# A helical minibinder against a bacterial sigma-70 factor

The starting design is an 86-residue minibinder that rests helices 1, 2 and 3 against its target, a bacterial DNA-directed RNA polymerase sigma-70 factor. All structures and outcomes here are computed predictions, not measurements.

Target sequence: MIVKCLPEPDFCRRLLDGDELAFRELFDRYHRKIYQFAFNFLKDKAQSEEIVQLTFLNFWLSRSAIDPDRPITPYLFTIARRAVTDAWRRVAASSRFREQVLQHMEAVSNETEERIFSDELECITRDALKKLSEQQHQIFTMSRQEGLSYEEIAERLHISKHTVKYHLVNALKILKAHFHRHDIIFFLFLLFQ

Starting design: SEEDRKRRIFFYVIIAIKGLASNEAESELELKYEIEELEESIEKVSDNKEYIKIIIFSLKQAIEYLKLTGNFKTAEALSKVKEKLQ

This is the structural model for those sequences.
Amino acid sequence: MIVKCLPEPDFCRRLLDGDELAFRELFDRYHRKIYQFAFNFLKDKAQSEEIVQLTFLNFWLSRSAIDPDRPITPYLFTIARRAVTDAWRRVAASSRFREQVLQHMEAVSNETEERIFSDELECITRDALKKLSEQQHQIFTMSRQEGLSYEEIAERLHISKHTVKYHLVNALKILKAHFHRHDIIFFLFLLFQ
Amino acid sequence: SEEDRKRRIFFYVIIAIKGLASNEAESELELKYEIEELEESIEKVSDNKEYIKIIIFSLKQAIEYLKLTGNFKTAEALSKVKEKLQ
């Protein structure tokens, strides 16, 4: 059963009924995730805290729209995405910059566009992989390119499954930080600055 | 204005694609509803060919990132979204 992916029916029903304790539980569980999401786009503590407040306020004010048969988190993040979109429009530099980005993307052909994406992603990925230790790179390659399980990697390298997981988690942190710094979705980066 | 509203929806779609690439859904059911909401939003701007070209571009980029980072379920879900637009 996939019940653990949904709020319990009682929880959603409590929110629909205006149960302030249920609302507090929702806030406590998700406010950090909403903050981190907003900060990824806004890069500002005060604005990100404002997004958290707006998100939960709007959620509470529109709680009658909750569907108790659907998971709550996609709905909560829909509200957060709308708040970030509105904030981003206010902090975007100029409409000329946004139009220049759109014109640039429009000029790239579909065939050339696809090749350019692949080449740039491969280059950024190669640079990111250089940030890993030799062992982390080896474990990452075994897991992501060769499709080996943690146990298979552990057996081949003569280390524990826990050690394999430890290195993979740290490798992914390094790769995500590198991709974030270089804006691996670089057209999205152009739209934001 | 109507242009402003469509642009706002377009930016929302781009932010949603980036969010799905960088923030993993906890379950298949949560992913399903995230995808449904994304598709509904794309439909609202589907008459703008330039927005759709950029959306397809963003989806291609997100899908490659998700494959490289091992999130194959989200990559497959976004691939199906992209196929419907082409």

Each candidate makes one edit to the incumbent, the best binder design so far.

## Helices 1 and 2 around target Arg81

Binder Ile15, in helix 1, sits against target Phe41, Val84 and Thr85. How does Ile15Arg affect the bound state?

Result: It is predicted to be destabilised. No reliable pose emerges, probably because this largely nonpolar patch cannot compensate for burying a charge.

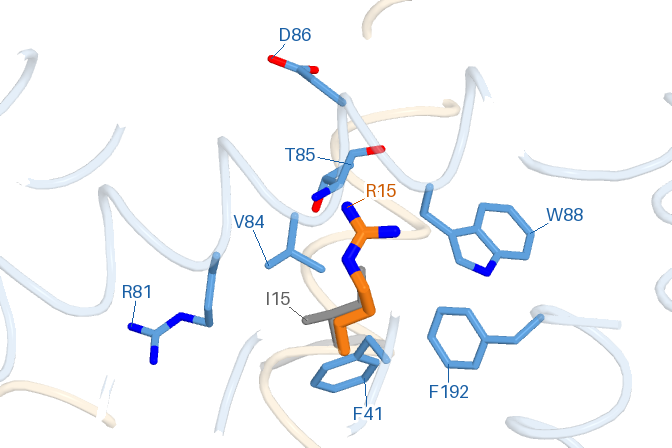
Ile15Arg laid onto the incumbent's pose near target Phe41, Val84 and Thr85, with the old side chain gray, the new one orange and target residues blue. Only one of the repeated predictions is pictured each time, with dashes for its possible hydrogen bonds; the description keeps to bonds found in a majority of the models.

Binder Glu37, in helix 2, forms a salt bridge with target Arg81. Would Glu37Lys make a stronger or weaker binder?

Result: Weaker, by prediction, and its placement is uncertain. Reversing the charge likely turns attraction into repulsion.

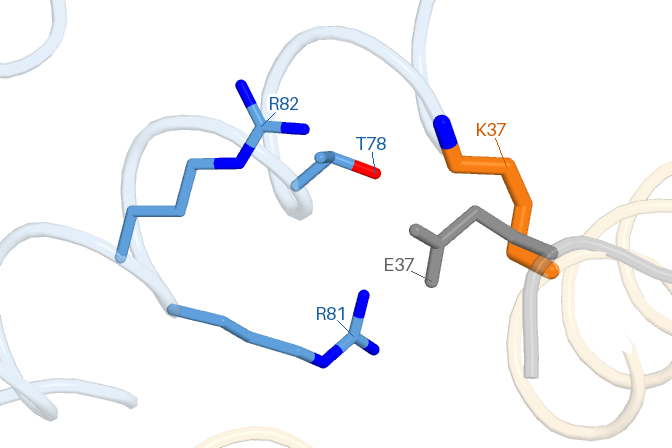
Glu37Lys beside target Thr78, Arg81 and Arg82.

Does Glu37Arg, replacing that same partner of target Arg81, strengthen the binder's hold?

Result: No, modelled binding weakens, again without a dependable pose. Both positive replacements fare poorly, suggesting that the negative charge of Glu37 matters.

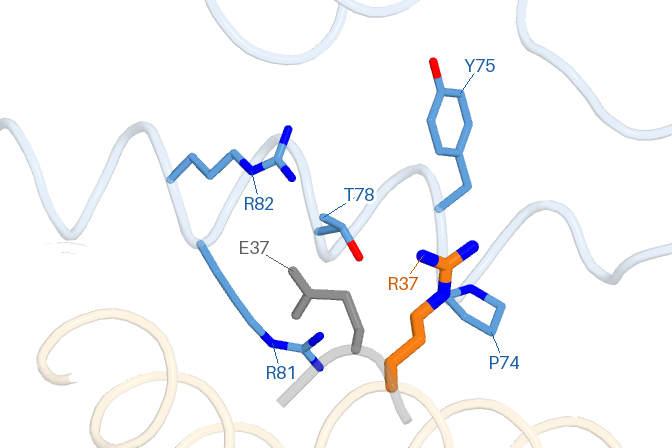
Glu37Arg near target Thr78, Arg81 and Arg82.

## Helix 3 and the target loop beside helix 2

Binder Lys53, in helix 3, has no steady target contact. Is Lys53Asn a help, a hindrance or neither?

Result: Neither, the prediction says, so Lys53 stays. The asparagine only grazes target Glu113. The pose shifts, parting binder Phe57 from target Glu113 and binder Gln61 from target Phe117, apparently at little cost.

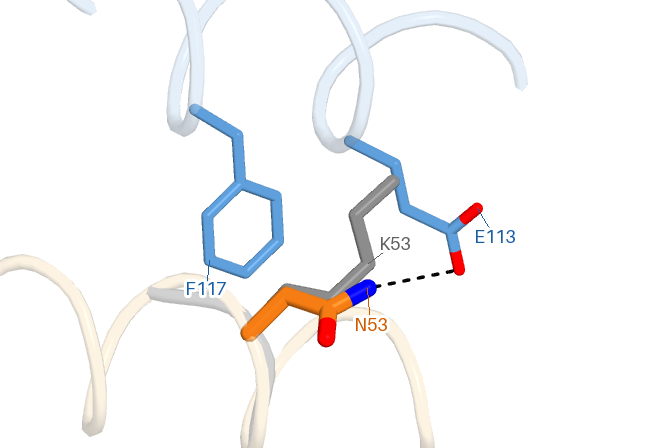
Lys53Asn near target Glu113 and Phe117, with the old binder laid onto the new pose.

Binder Tyr33, in helix 2, lies against target Arg70, Pro71 and Pro74. Is Tyr33Asp a poorer binder than the incumbent?

Result: Yes, it is predicted to be poorer, with no clear placement. Aspartate might attract the arginine, but it probably cannot replace a broad ring lying across the prolines.

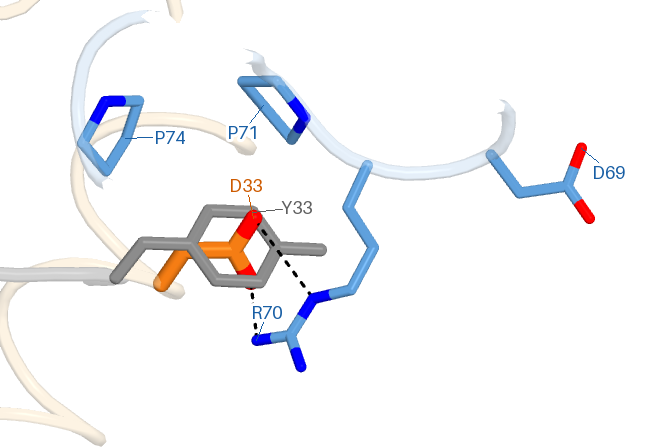
Tyr33Asp beside target Arg70, Pro71 and Pro74.

Binder Lys60, in helix 3, just brushes target Glu114. What does Lys60Arg do to the bound state?

Result: Its computed stability is about the same, and the edit is not kept. Arginine forms a salt bridge with target Glu114, perhaps offset by binder Phe57 and Gln61 losing touch with target Glu113 and Phe117, respectively.

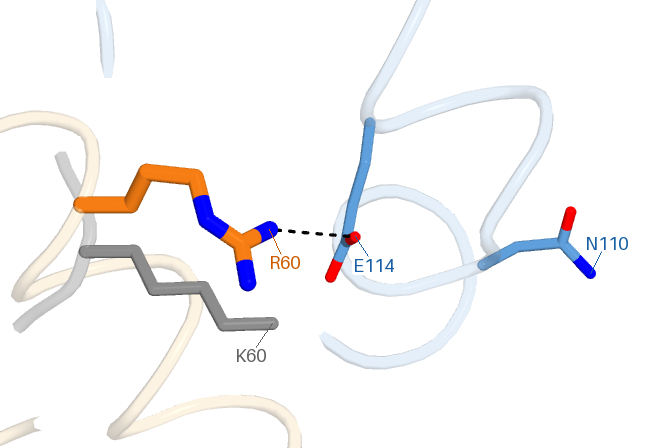
Lys60Arg beside target Asn110 and Glu114.

Binder Phe57, also in helix 3, touches target Glu113 and Phe117. Would Phe57Leu bind more strongly or more weakly?

Result: Neither; predicted binding is comparable, and Phe57 stays. Leucine meets target Glu114, while binder Arg7 reaches target Gln193 and binder Phe11 reaches target Phe192. The aromatic ring appears dispensable here.

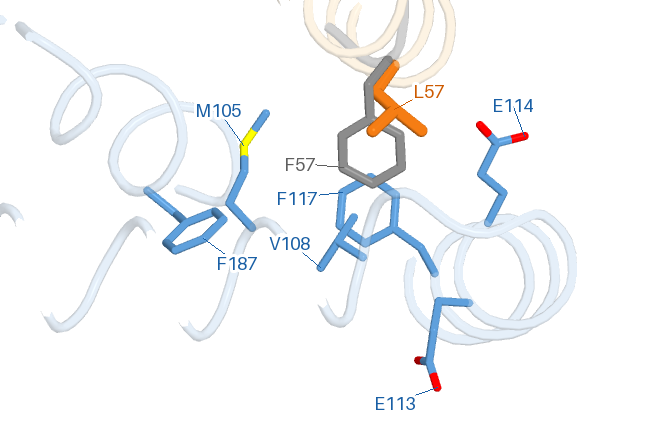
Phe57Leu among target Glu113, Glu114 and Phe117.

## Helices 1 and 3 near the target's phenylalanines

Binder Gly19, in helix 1, scarcely reaches target Phe37 and Phe41. Does Gly19Phe strengthen the binder's hold?

Result: Yes, predicted binding strengthens, and the edit is carried forward. The ring nestles against target Phe37, Phe77 and Arg81, plausibly filling space that glycine leaves empty. The pose shifts, costing binder Glu26 its salt bridge to target Lys33 and binder Gln61 its contact with target Phe117.

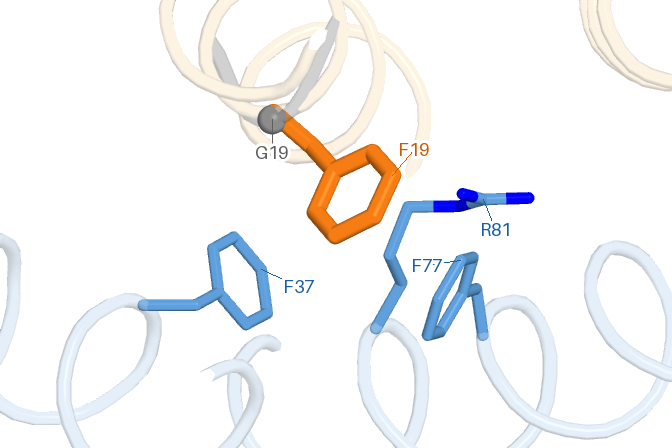
Gly19Phe among target Phe37, Phe77 and Arg81, with the old binder laid onto the new pose.

In this incumbent, binder Tyr65 of helix 3 has no lasting target contact. What is the verdict on Tyr65Phe: help, hindrance or neither?

Result: A large predicted hindrance, leaving no trustworthy pose. Only a hydroxyl group is removed, and the interface contacts do not explain the loss.

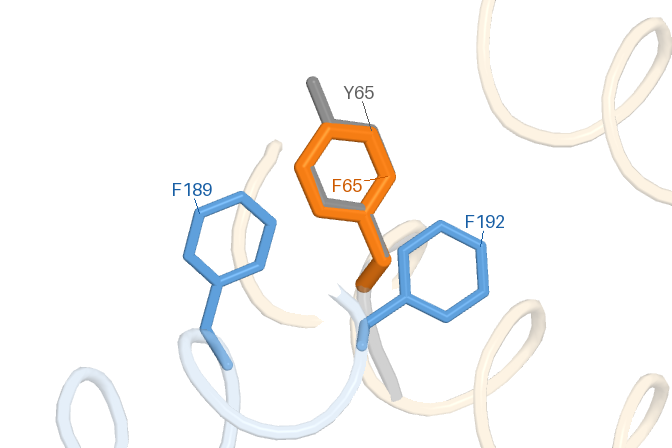
Tyr65Phe laid onto the incumbent's pose near target Phe189 and Phe192.

Binder Ala62, in the same helix, also lacks a steady target partner. Is Ala62Lys a poorer binder than the incumbent?

Result: Yes, far poorer in the prediction, and its position is unresolved. No lost contact accounts for this, though a long, charged side chain may disturb the binder's own packing.

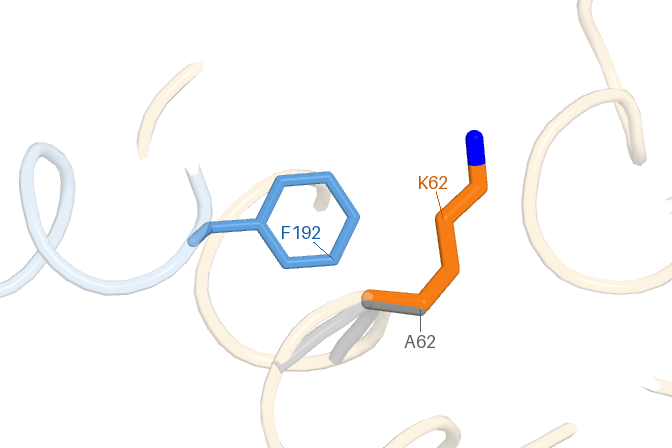
Ala62Lys laid onto the incumbent's pose near target Phe192.

Binder Phe19 now rests against target Phe37, Phe77 and Arg81. How does Phe19Met affect the bound state?

Result: It is predicted to be greatly destabilised, with no reliable pose. Since both glycine and flexible, nonpolar methionine trail phenylalanine, the site seems to favor a large, flat ring.

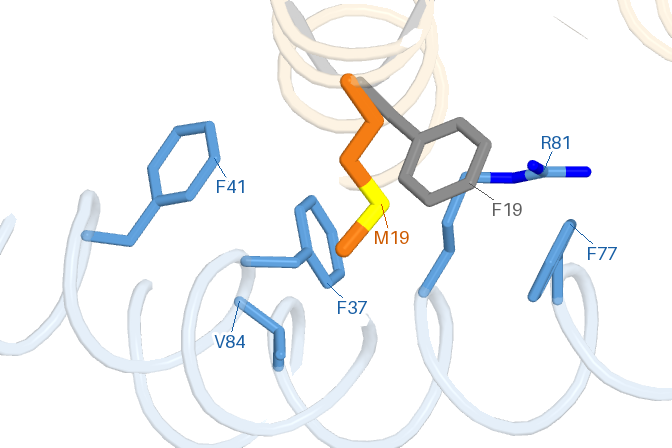
Phe19Met laid onto the incumbent's pose among target Phe37, Phe77 and Arg81.

Binder Lys18, in helix 1, leans on target Phe41. Would Lys18His make a stronger or weaker binder?

Result: Stronger, as modelled, and it becomes the incumbent. Histidine touches target Phe41 and Ile185, and its mostly neutral ring may suit these nonpolar neighbors better. The shifted pose could also contribute: binder Glu36 gains a salt bridge to target Arg70, while binder Phe57 and Glu64 meet target Val108 and Leu121, respectively.

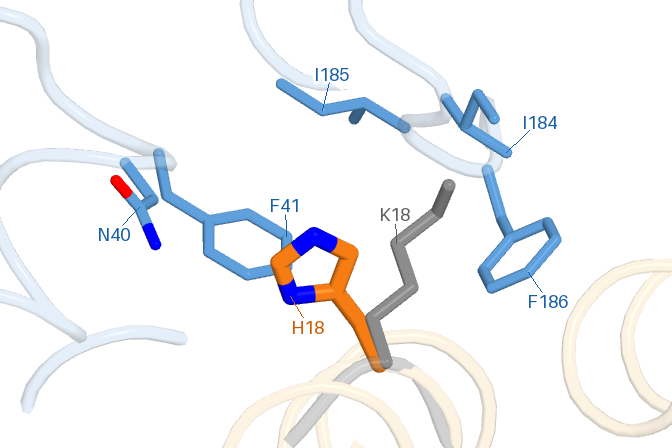
Lys18His near target Phe41, Ile185 and Phe186, with the old binder laid onto the new pose.

## The charged and polar edges

Binder Glu36, in helix 2, makes that salt bridge with target Arg70. Does Glu36Met strengthen the binder's hold?

Result: No, predicted binding stays roughly level, and Glu36 remains. Methionine finds no steady partner, which suggests that the bridge adds little.

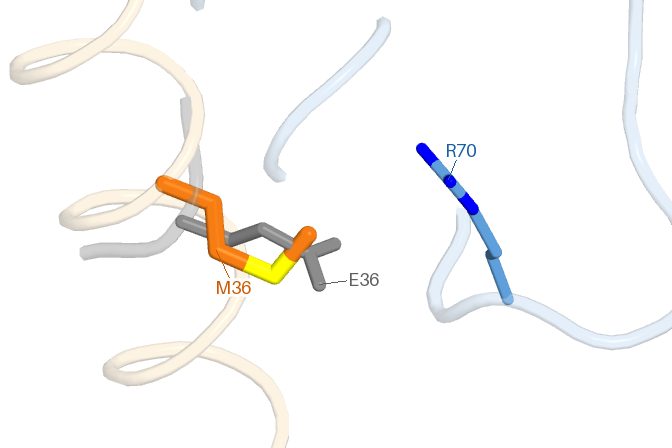
Glu36Met beside target Arg70.

Binder Arg7, in helix 1, has no consistent target contact. Is Arg7Glu a help, a hindrance or neither?

Result: A predicted help, and it is kept. Glutamate forms salt bridges with target Arg89 and Arg98, although binder His18 loses touch with target Ile185. The reversal likely replaces repulsion near these arginines with attraction.

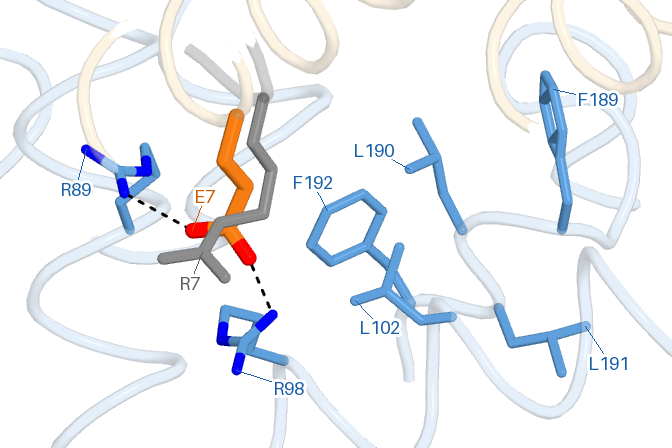
Arg7Glu near target Arg89, Arg98 and Leu102.

Binder Glu30, in helix 2, hydrogen-bonds to target Thr73 and touches target Pro74. Is Glu30Arg a poorer binder than the incumbent?

Result: Yes, it is expected to be far poorer, and no convincing pose appears. Arginine is bulkier and its side chain donates hydrogen bonds where glutamate accepts them, so it probably breaks the link to target Thr73.

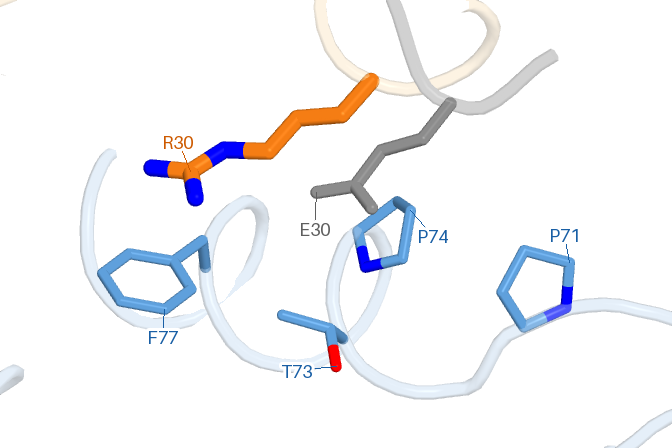
Glu30Arg beside target Pro71, Thr73 and Pro74.

Binder Glu50, in helix 3, lightly brushes target Glu106 and Ser109. What does Glu50Arg do to the bound state?

Result: It is predicted to be stabilised, and the edit is carried forward. Arginine forms salt bridges with target Glu99 and Glu106, presumably suiting this acidic patch better than another acid does. Binder Phe10 and Tyr51 also meet target Leu102, and binder Ile54 meets target Glu106, while binder Phe11 leaves target Arg89.

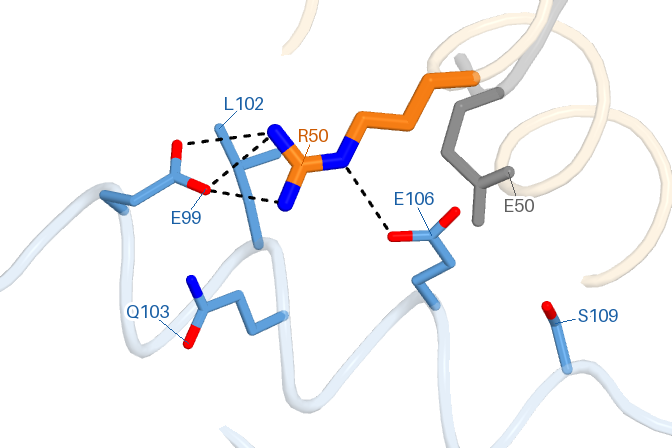
Glu50Arg near target Glu99, Leu102 and Glu106.

Binder Asn23, in the loop after helix 1, touches target Lys33. Would Asn23Val bind more strongly or more weakly?

Result: Neither; computed binding is comparable, so Asn23 stays. Valine touches the same lysine, suggesting a tolerant position. Binder Glu26 regains its bridge to target Lys33, and binder Glu30 and Lys53 meet target Pro71 and Ser109, respectively. Meanwhile, binder Phe11 leaves target Arg98 and binder Leu68 leaves target Thr125.

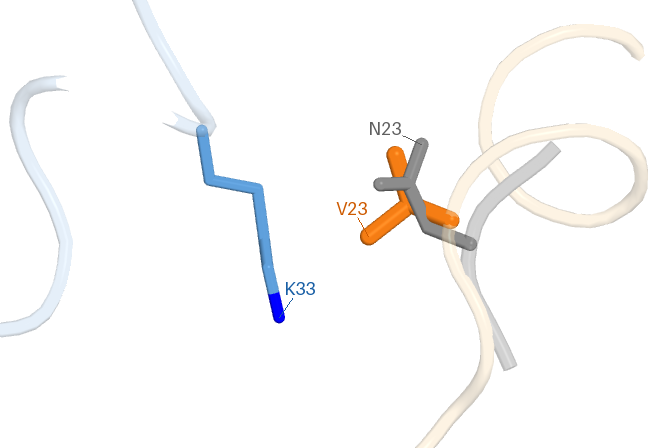
Asn23Val beside target Lys33.

## The whole interface

The best design is Arg7Glu+Lys18His+Gly19Phe+Glu50Arg. It is predicted to bind far better than the start, with a confidently modelled interface.

Final design: SEEDRKERIFFYVIIAIHFLASNEAESELELKYEIEELEESIEKVSDNKRYIKIIIFSLKQAIEYLKLTGNFKTAEALSKVKEKLQ

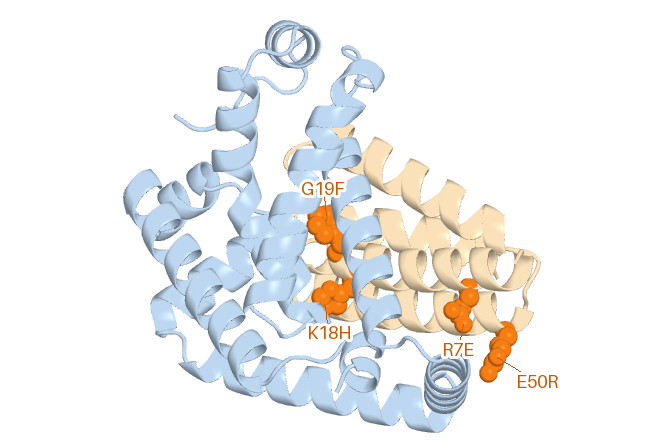
The final complex, with the target pale blue, the binder pale orange and the side chains of Arg7Glu+Lys18His+Gly19Phe+Glu50Arg as orange spheres.

The predictions favor a nonpolar center on binder helix 1, with Ile15 and aromatic Phe19 covering the patch around target Phe37, and binder His18 beside target Phe41. On helix 2, they favor the ring of Tyr33 across the target's prolines and a hydrogen-bond acceptor, Glu30, facing target Thr73.

Around this center, they favor matching charge to each patch: binder Glu37 for target Arg81, binder Glu7 for target Arg89 and Arg98, and binder Arg50 for target Glu99 and Glu106. Binder positions 23, 36, 53, 57 and 60 tolerate the edits tried, even where a salt bridge comes or goes.

On the binder, the predictions argue against positive charge at positions 15, 30, 37 and 62, against giving up the rings at 19 and 33, and against removing the hydroxyl of Tyr65.